Side-chain swaps in an antibody Fv against a Leuconostoc lactis winged helix protein

The target, a winged helix-turn-helix domain-containing protein from Leuconostoc lactis, posed a mixed chemical problem. Its site combined a helix bearing nonpolar and polar side chains with an exposed stretch of backbone, so a binder had to cover greasy surface while also satisfying hydrogen-bonding groups. All structures and binding outcomes here were computed, and none was tested by experiment.

Target sequence: MRSTEVLHLSQKEYALLSIFIQHPQKVLTYAVLLRNIWGTHLLQGQNDTLRVTVAHLRRKIGTNAGQQYIGTDVGVGYRWLSPVIMHALLEQ

Starting antibody Fv: VH: EVQLQQSGAEVVRSGASVKLSCTASGFTHTFYFMHWVKQRPEKGLEWIGWILASRLINYVPKFQGKATMTADTSSNTAYLQLSSLTSEDTAVYYCNALMFLLFGIIDYWGQGTLVTVSA VL: DIVMTQSQKFMSTSVGDRVSITCKASQNVDGSLAWYQQKPGQSPKLMIYSADNRQTGVPDRFTGSGSGTDFTLTISNMQSEDLADYFCQQNNYPPYTFGAGTKLELK

The predicted pose of the binder on its target:
């Protein structure tokens, strides 16, 4: 668990984190994330853009005891992996 | 119904410190990023940073050492402390709760707190 | 820091006019741009987020457009309640800087 930490997020990373922590353990599909954060107008390279943004966010928020906050459901989407980890992020 | 209530106006001496508060009520969501924004008539709006539940913080570098953001989740209150006050710190300070949702966004602002720094 | 330039500090307008307010970023911010409205004595109000998404409750006469470095807020059929200061803000890279604002005034 990180104590107070300076964290520089882009708007897309901010939006991803915001959405994930409100939907713990729910699989959010690639399509849902792309539509909500990039809009329906991004047609080319959409999955690559999402993948890169998730990778950057993962690096910035780190892990808790070796466990990532964001899991990949291969071929489907991503999910926020733990209500406990979410509580610790919000409460401390 | 949703409200961010900020603490009252402050008149403080140069060199002193002041701590401003922003209390959230009426929210149905479990959390939000709290932003702080400084406004001076001739300099416009300046983003200071955000805090998420006292754990994650993002600051503008020029406010590091000047501004300290904290939060108390048990009272739904965010704080902004300004230190070593100078006339350049005279401004209105806003808190701003901002969250992206599926199919939407929350964006609420407090009423602002005027800080006046006297010599 | 990314500098956000609103070249027009004041714009004179009339009810019913089509008004376009511009904002230029000093570097590419993709579509991470917000537009805020502020009336005298009030807090800013979010009008447009992510360049072209209208916030809930904002009339459809407000339209955001642009990407990269050049952005526009357009008000079709200007109403008297639209007289305010309008600020752009980039939020792609910290610090999330604001433009200096554009004030709409009646002719």
């Amino acid at each position: 668990m990180r104590s107070t930490e300076v964290l520089h997020l882009s708007q897309k990373e901010y939006a991803l984190l915001s959405i994930f922590i409100q939907h713990p353990q729910k699989v959010l599909t690639y399509a849902v994330l792309l539509r909500n954060i990039w809009g329906t107008h991004l047609l080319q390279g959409q999955n690559d853009t999402l993948r890169v943004t998730v990778a950057h966010l993962r690096r910035k928020i780190g892990t808790n005891a070796g466990q990532q906050y964001i899991g990949t459901d291969v071929g489907v989407g991503y999910r926020w992996l733990s209500p406990v980890i979410m509580h610790a992020l919000l409460e401390q | 119904e949703v409200q961010l209530q900020q603490s009252g106006a402050e008149v403080v001496r140069s060199g002193a410190s002041v701590k401003l508060s922003c209390t959230a009520s009426g929210f149905t969501h479990t959390f939000y990023f709290m932003h702080w924004v400084k406004q001076r008539p001739e300099k416009g709006l300046e983003w200071i940073g955000w805090i998420l539940a006292s754990r994650l913080i993002n600051y503008v570098p020029k406010f590091q050492g000047k501004a300290t953001m904290t939060a108390d989740t048990s009272s739904n209150t965010a704080y902004l402390q300004l230190s070593s006050l100078t006339s350049e710190d005279t401004a209105v300070y806003y808190c701003n709760a901002l969250m992206f949702l599926l199919f939407g966004i929350i964006d609420y602002w407090g009423q602002g707190t005027l800080v006046t720094v006297s010599a | 820091d990314i500098v956000m330039t609103q070249s027009q500090k004041f714009m004179s307008t009339s009810v019913g006019d089509r008004v376009s307010i511009t904002c230029k970023a000093s570097q590419n911010v993709d579509g991470s741009l917000a537009w805020y409205q502020q009336k005298p004595g009030q807090s800013p109000k979010l009008m447009i987020y992510s360049a072209d998404n209208r916030q809930t409750g904002v009339p459809d006469r407000f339209t955001g457009s642009g990407s990269g470095t050049d952005f526009t807020l357009t008000i079709s059929n200007m109403q008297s309640e639209d007289l305010a200061d309008y600020f752009c803000q980039q939020n792609n890279y910290p610090p999330y800087t604001f433009g200096a604002g554009t004030k709409l005034e009646l002719k």

Residues were numbered sequentially along each chain, without an antibody numbering scheme. Each variant was built on and compared with the parent, the best design up to that point.

Heavy-chain Phe31Trp with Leu102Arg greatly weakened predicted binding. In the parent, Phe31 lay against target Leu90, and Leu102 against target Ile19, His23 and Asn36. The variant could not be placed reliably, but extra bulk at the first site or charge at the partly nonpolar second may have fitted poorly.

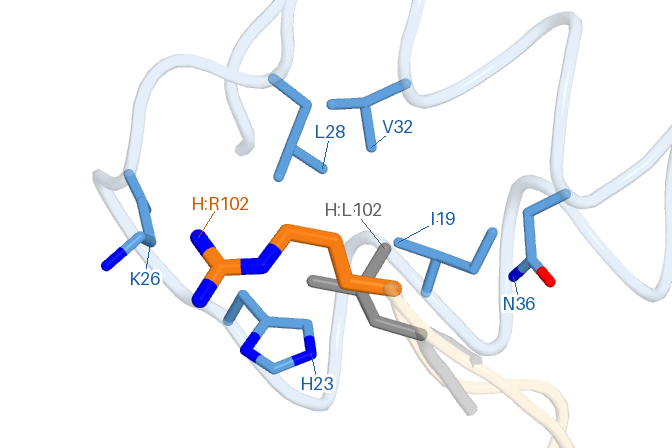
Heavy-chain Leu102Arg is shown near target Ile19, His23 and Asn36, with the old side chain gray, the new one orange and target residues blue. Only one of the repeated predictions is pictured each time, with dashes for its possible hydrogen bonds; only those that persist from model to model count as bonds in the text.

With heavy-chain Leu52Thr, Leu98Lys and Phe100Ile plus light-chain Ser32Leu, computed affinity declined sharply. The original residues had met target Ile21, Tyr14 and Gln11, with Phe100 spanning the helix face. No dependable pose emerged, and the loss could not be assigned to one swap.

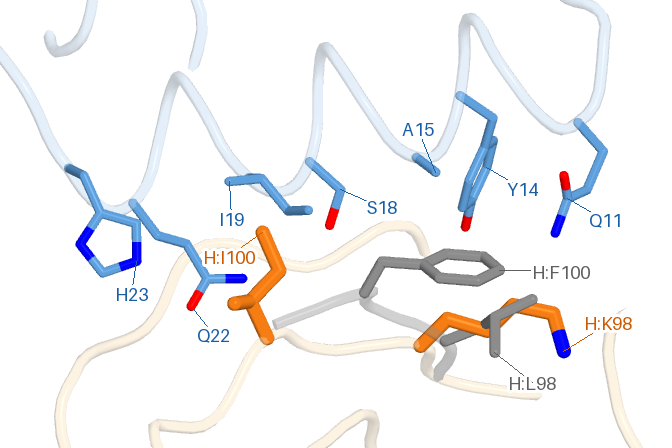
Heavy-chain Phe100Ile and Leu98Lys, overlaid on the parent's pose, are shown near target Gln11, Tyr14 and Ala15.

With heavy-chain Leu56Val and Asn58Phe, the binder was predicted to hold the target less firmly. Leu56 had touched target Leu7 and Leu89, while Asn58 hydrogen-bonded to target His8 and the Leu7 backbone. The new pose was uncertain, but valine has less reach and phenylalanine lacks a polar side chain.

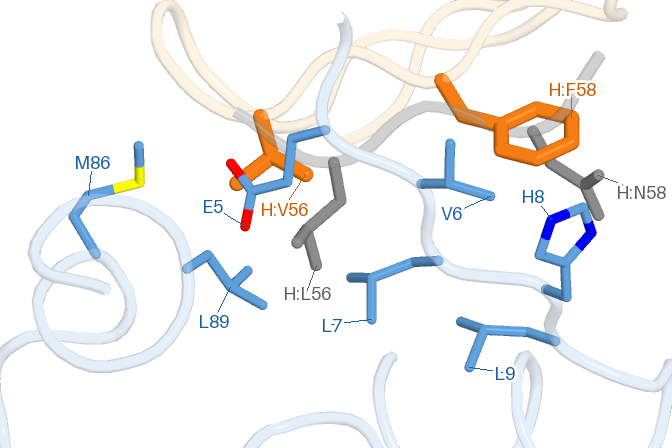
Heavy-chain Leu56Val and Asn58Phe are shown near target Leu7, His8 and Leu89.

Heavy-chain Arg55Ser with Phe100Ala was highly detrimental to modelled binding. Arg55 had hydrogen-bonded to target Arg2 and Gln92, and Phe100 had covered target Gln11, Tyr14 and Ala15. Shortening these side chains plausibly removed much of the contact surface, although no reliable complex was obtained.

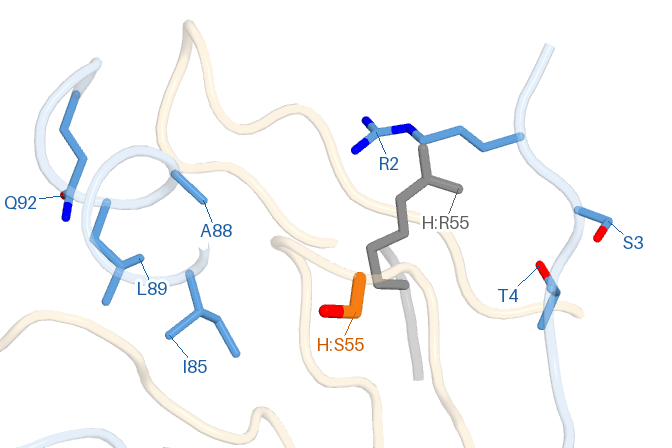
Heavy-chain Arg55Ser is shown near target Arg2, Ser3 and Gln92.

For heavy-chain Ile57Val, Asn58Asp and Phe100Tyr, the prediction was improved binding, and this variant became the parent. Tyr100 kept a ring over target Tyr14 and Ala15, reached Ile19 and gained a hydrogen bond to Gln11, as its added hydroxyl would allow. Val57 preserved backbone pairing with target Glu5 and Leu7 and added contact with Val6. Asp58 retained the bond to target His8 but lost that to the Leu7 backbone. No swap could be credited alone.

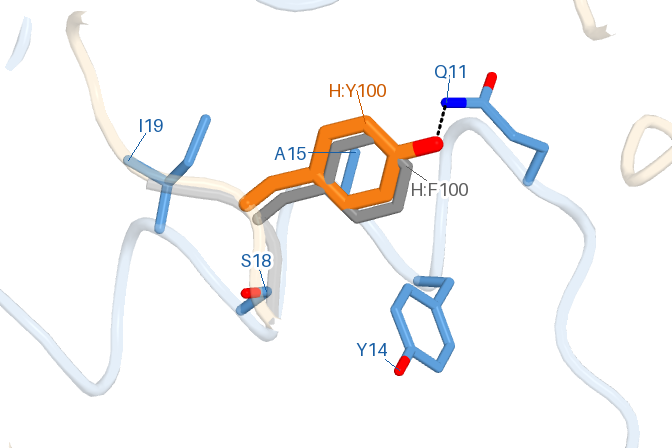
Heavy-chain Phe100Tyr is shown near target Gln11, Tyr14, Ala15 and Ile19.

Heavy-chain Phe31Asn, Arg55Gly and Leu102Val together weakened predicted binding. Asn31 traded target Met86 and Leu90 for Ile21, and Val102 no longer reached target Ile19. Gly55 gave up arginine's hydrogen bonds to the target backbone at Glu5 and Ala88, which may have loosened its loop.

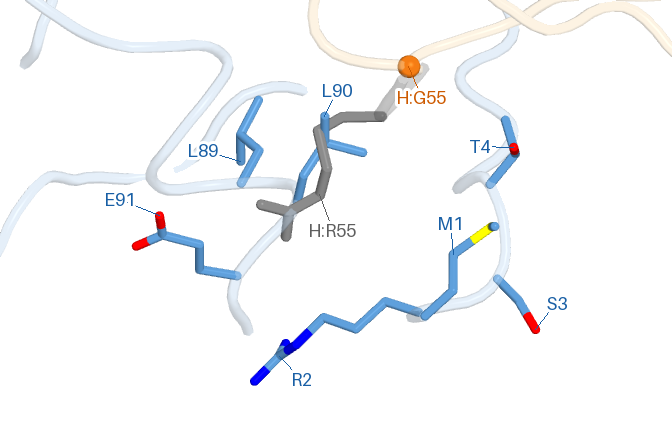
Heavy-chain Arg55Gly is shown near target Arg2, Leu90 and Glu91.

The computed affinity of the light-chain Gly31Leu and Asn91Tyr variant fell below the parent's. Tyr91 rested on target Gln11, which asparagine had only grazed, while position 31 stayed clear of the target. Heavy-chain His29 and Arg55 lost contact with target Gln22 and Leu90, respectively, suggesting an indirect cost.

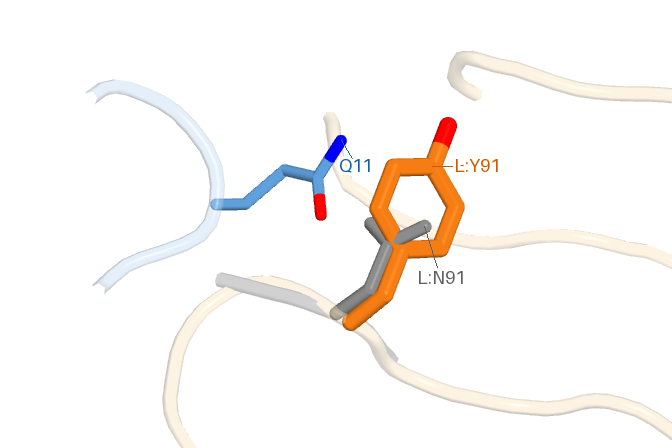
Light-chain Asn91Tyr is shown beside target Gln11.

With heavy-chain Phe31Gln, Phe33Leu and Tyr59Asp plus light-chain Asn91Glu, the modelled hold on the target was looser. Gln31 left target Met86 and Leu90 for Ile21, and Leu33 lost target Leu9 and Leu17, perhaps because it covered less surface than a ring. The new acidic residues, like their predecessors, made only glancing contact.

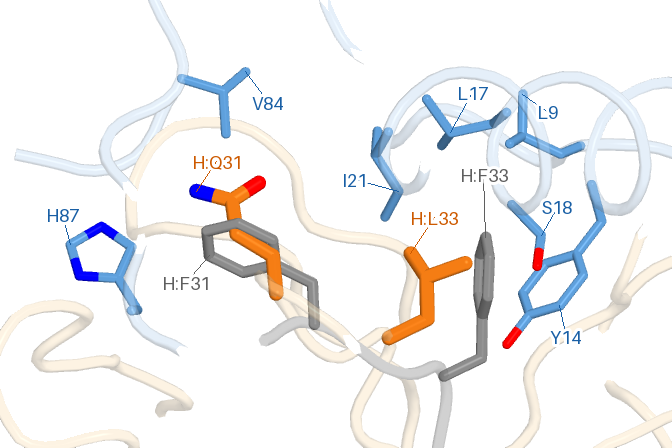
Heavy-chain Phe31Gln and Phe33Leu are shown near target Leu9, Tyr14, Leu17 and Ile21.

Heavy-chain Phe31Arg, Leu98Gly and Phe103Gly with light-chain Tyr96Phe were very unfavorable for predicted binding. Gly98 kept its backbone bond to target Tyr14 but no longer packed against it, and Phe96 lacked the hydroxyl that had bonded to the target Leu9 backbone. These losses, with Arg31 leaving target Leu90, may have outweighed a new backbone bond from Gly103 to target Asn36.

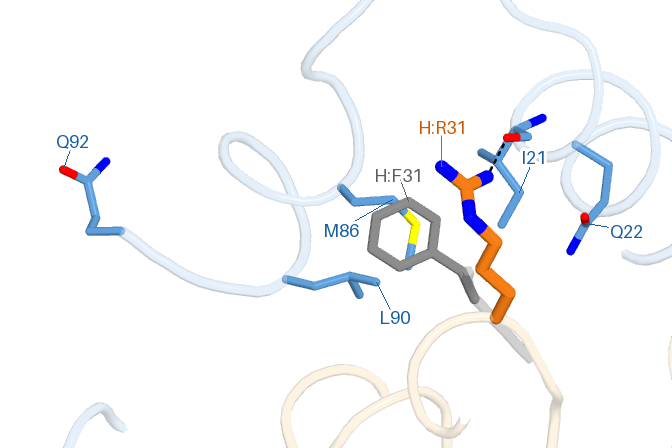
Heavy-chain Phe31Arg is shown near target Ile21, Gln22, Met86 and Leu90.

For heavy-chain Val57Pro with light-chain Gly31Lys, Ser32Ile and Tyr96Ile, the prediction was much weaker binding. No trustworthy pose was found. Proline lacks the amide hydrogen needed for valine's full backbone pairing with target Glu5 and Leu7, and isoleucine side chains could not replace the bonds from Ser32 and Tyr96 to target Gln11 and Leu9.

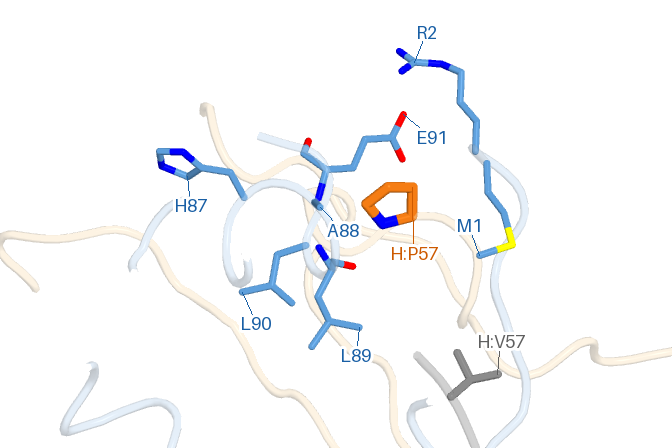
Heavy-chain Val57Pro, overlaid on the parent's pose, is shown with target Arg2, Leu89 and Leu90.

Heavy-chain His35Tyr, Leu56Met and Tyr100Phe severely weakened predicted binding and left the pose unresolved. Phe100 removed the hydroxyl near target Gln11, although the starting design had accommodated phenylalanine there. The larger Tyr35 may have crowded target Tyr14, histidine's hydrogen-bond partner, or Met56 may have fitted target Leu7 and Leu89 poorly.

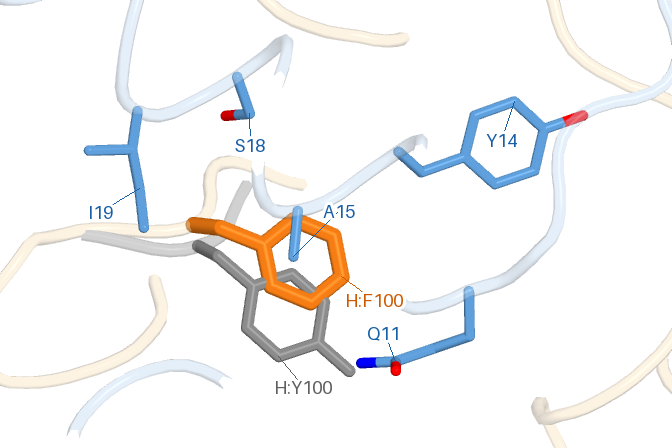
Heavy-chain Tyr100Phe is shown near target Gln11, Tyr14 and Ala15.

With heavy-chain Tyr100Glu and Leu101Met plus light-chain Asn91Gln and Pro94Arg, computed affinity dropped steeply. Glu100 lost target Gln11, Tyr14 and Ile19, suggesting that a carboxylate was a poor substitute for the ring. Met101 met target Gln22 and Arg94 bonded to target His8, but light-chain Asn92 and Tyr96 lost their bonds to the target backbone.

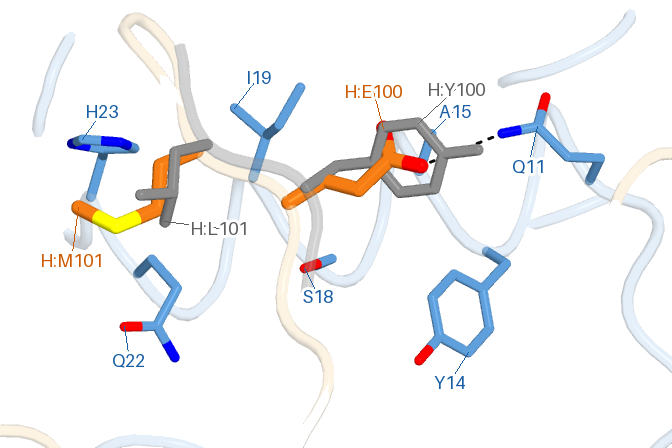
Heavy-chain Tyr100Glu and Leu101Met are shown near target Gln11, Tyr14, Ile19 and Gln22.

With heavy-chain His35Trp, Arg55Phe and Asp58Ser plus light-chain Asn92Asp, the binder was expected to grip less firmly. The pose shifted, with Phe55 settling against target Tyr69, Trp80 and Ile85 and losing arginine's hydrogen bonds. Ser58 let go of target His8 and Asp92 lost its backbone bond to target Gln11, while Trp35 still bonded to target Tyr14. The new nonpolar contacts apparently did not compensate.

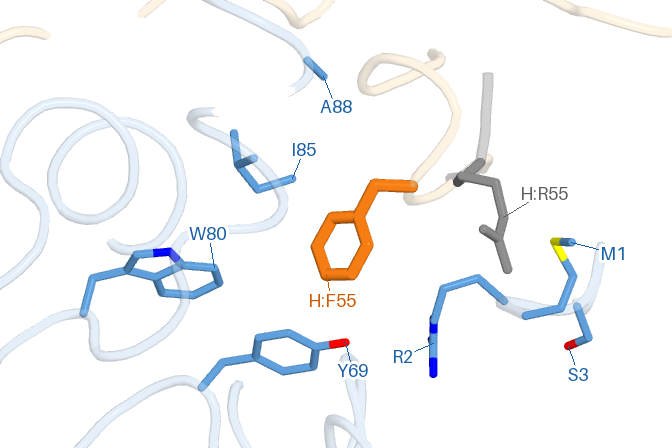
Heavy-chain Arg55Phe is shown near target Arg2, Tyr69, Trp80 and Ile85.

Heavy-chain His29Tyr, Phe31Arg, Phe33Leu and Asp58Ala were strongly detrimental to modelled binding. Tyr29 lost target Gln22, Arg31 left target Met86 and Leu90, and Ala58 lost target His8. Leu33 again failed to reach target Leu9 and Leu17, so the interface appeared to thin in several places at once.

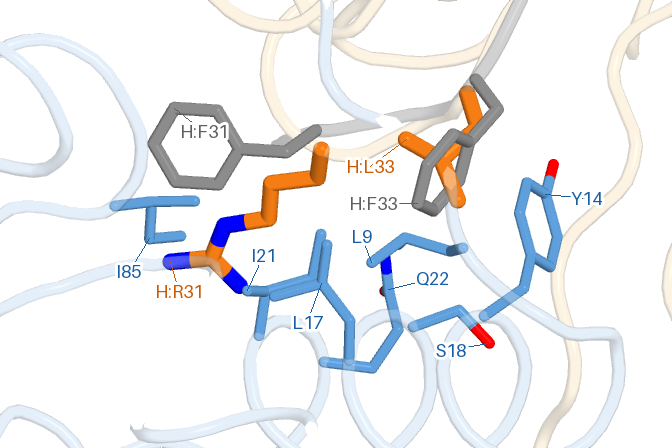
Heavy-chain Phe31Arg and Phe33Leu are shown near target Leu9, Leu17, Gln22 and Ile85.

For heavy-chain Phe31Pro and Phe103Gly, the prediction was stronger binding, and this variant became the parent. Gly103 formed a backbone bond to target Asn36, which phenylalanine had only brushed. Pro31 kept the backbone bond to target Gln22 but lost Met86 and Leu90. The contacts explained the gain only partly, and proline may have helped by stiffening its loop.

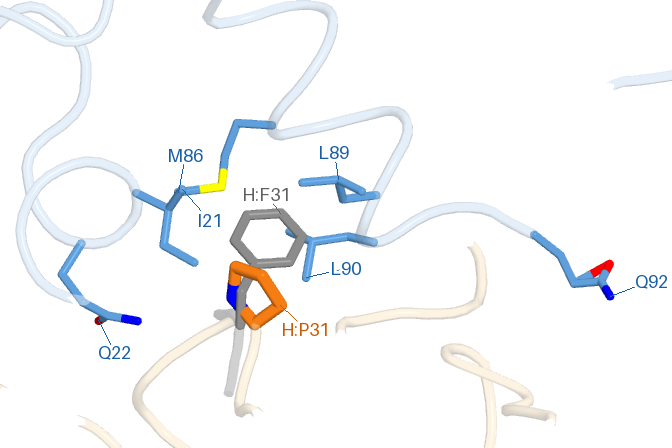
Heavy-chain Phe31Pro is shown near target Gln22, Met86 and Leu90.

Heavy-chain Met99Val, Leu101Tyr and Leu102Ile with light-chain Gly31Asn strengthened predicted binding and were carried forward. Ile102 kept leucine's contacts with target Ile19, His23, Val32 and Asn36 and added a backbone bond to His23. Light-chain Asn31 bonded to target Lys12, as did neighboring Ser32. Tyr101 stayed on target Gln22, while Val99 withdrew from target Ser18 and Ile21. Added polar contacts around conserved packing may have supplied the gain.

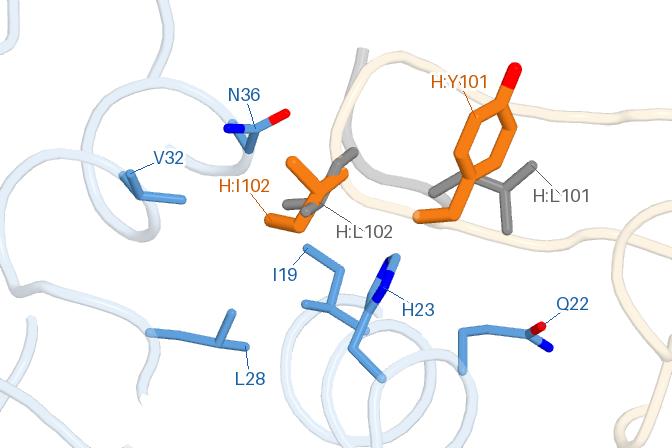
Heavy-chain Leu102Ile and Leu101Tyr are shown near target Ile19, Gln22, His23 and Val32.

With heavy-chain Ala53Gly and Leu98Lys plus light-chain Ser32Gly and Tyr93Ile, computed affinity rose, and the swaps were retained. Lys98 preserved the packing and backbone bond to target Tyr14, presumably helped by its aliphatic stem, so lysine was acceptable here despite appearing in an earlier, weaker variant. Gly53 eased away from target Leu90, Gly32 lost bonds to target Gln11 and Lys12, and Ile93 made no lasting contact. Heavy-chain Pro31 gained target Met86 and Leu90, but the contacts did not clearly explain the improvement.

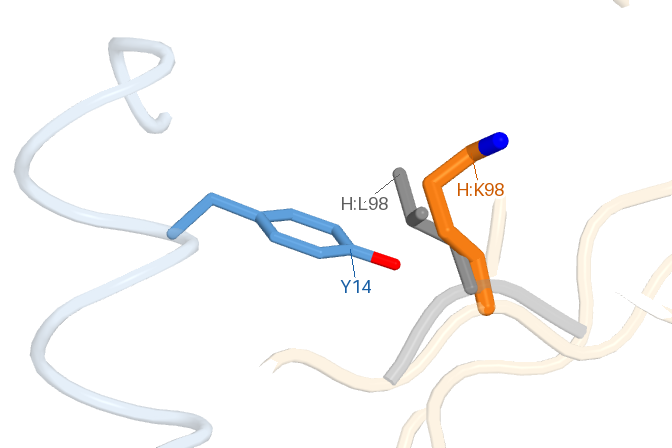
Heavy-chain Leu98Lys is shown beside target Tyr14.

This variant was the best overall, with a confidently modelled interface and far stronger predicted binding than the starting design.

Final antibody Fv: VH: EVQLQQSGAEVVRSGASVKLSCTASGFTHTPYFMHWVKQRPEKGLEWIGWILGSRLVDYVPKFQGKATMTADTSSNTAYLQLSSLTSEDTAVYYCNAKVYYIGGIIDYWGQGTLVTVSA VL: DIVMTQSQKFMSTSVGDRVSITCKASQNVDNGLAWYQQKPGQSPKLMIYSADNRQTGVPDRFTGSGSGTDFTLTISNMQSEDLADYFCQQNNIPPYTFGAGTKLELK

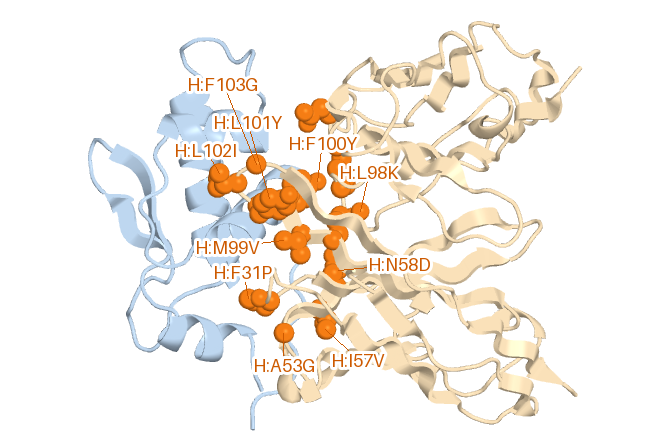
The whole final complex is shown with the target pale blue, the binder pale orange and side chains differing from the start as orange spheres.

Because swaps always came in groups, the preferences of single positions remained inferences. At the helix around target Tyr14, the predictions favored heavy-chain Phe33, the hydrogen-bonding His35, a side chain long enough to pack at 98, and tyrosine at 100 to reach target Gln11. Along target Glu5 to Leu9, they favored heavy-chain Arg55, which finally formed a salt bridge with Glu5, Leu56, a valine at 57 with its backbone free to pair, and Asp58 facing His8. Light-chain Tyr96 supplied a hydroxyl to the same stretch. Around the edges, they favored proline at heavy-chain 31, isoleucine at 102 and glycine at 103, with light-chain Asn31 and Asn92 meeting target Lys12 and Gln11. They disfavored variants that removed the rings at heavy-chain 33 or 100, replaced Arg55, put proline at 57, placed polar side chains at heavy-chain 31, or stripped the hydrogen-bonding groups from heavy-chain 58 or light-chain 96.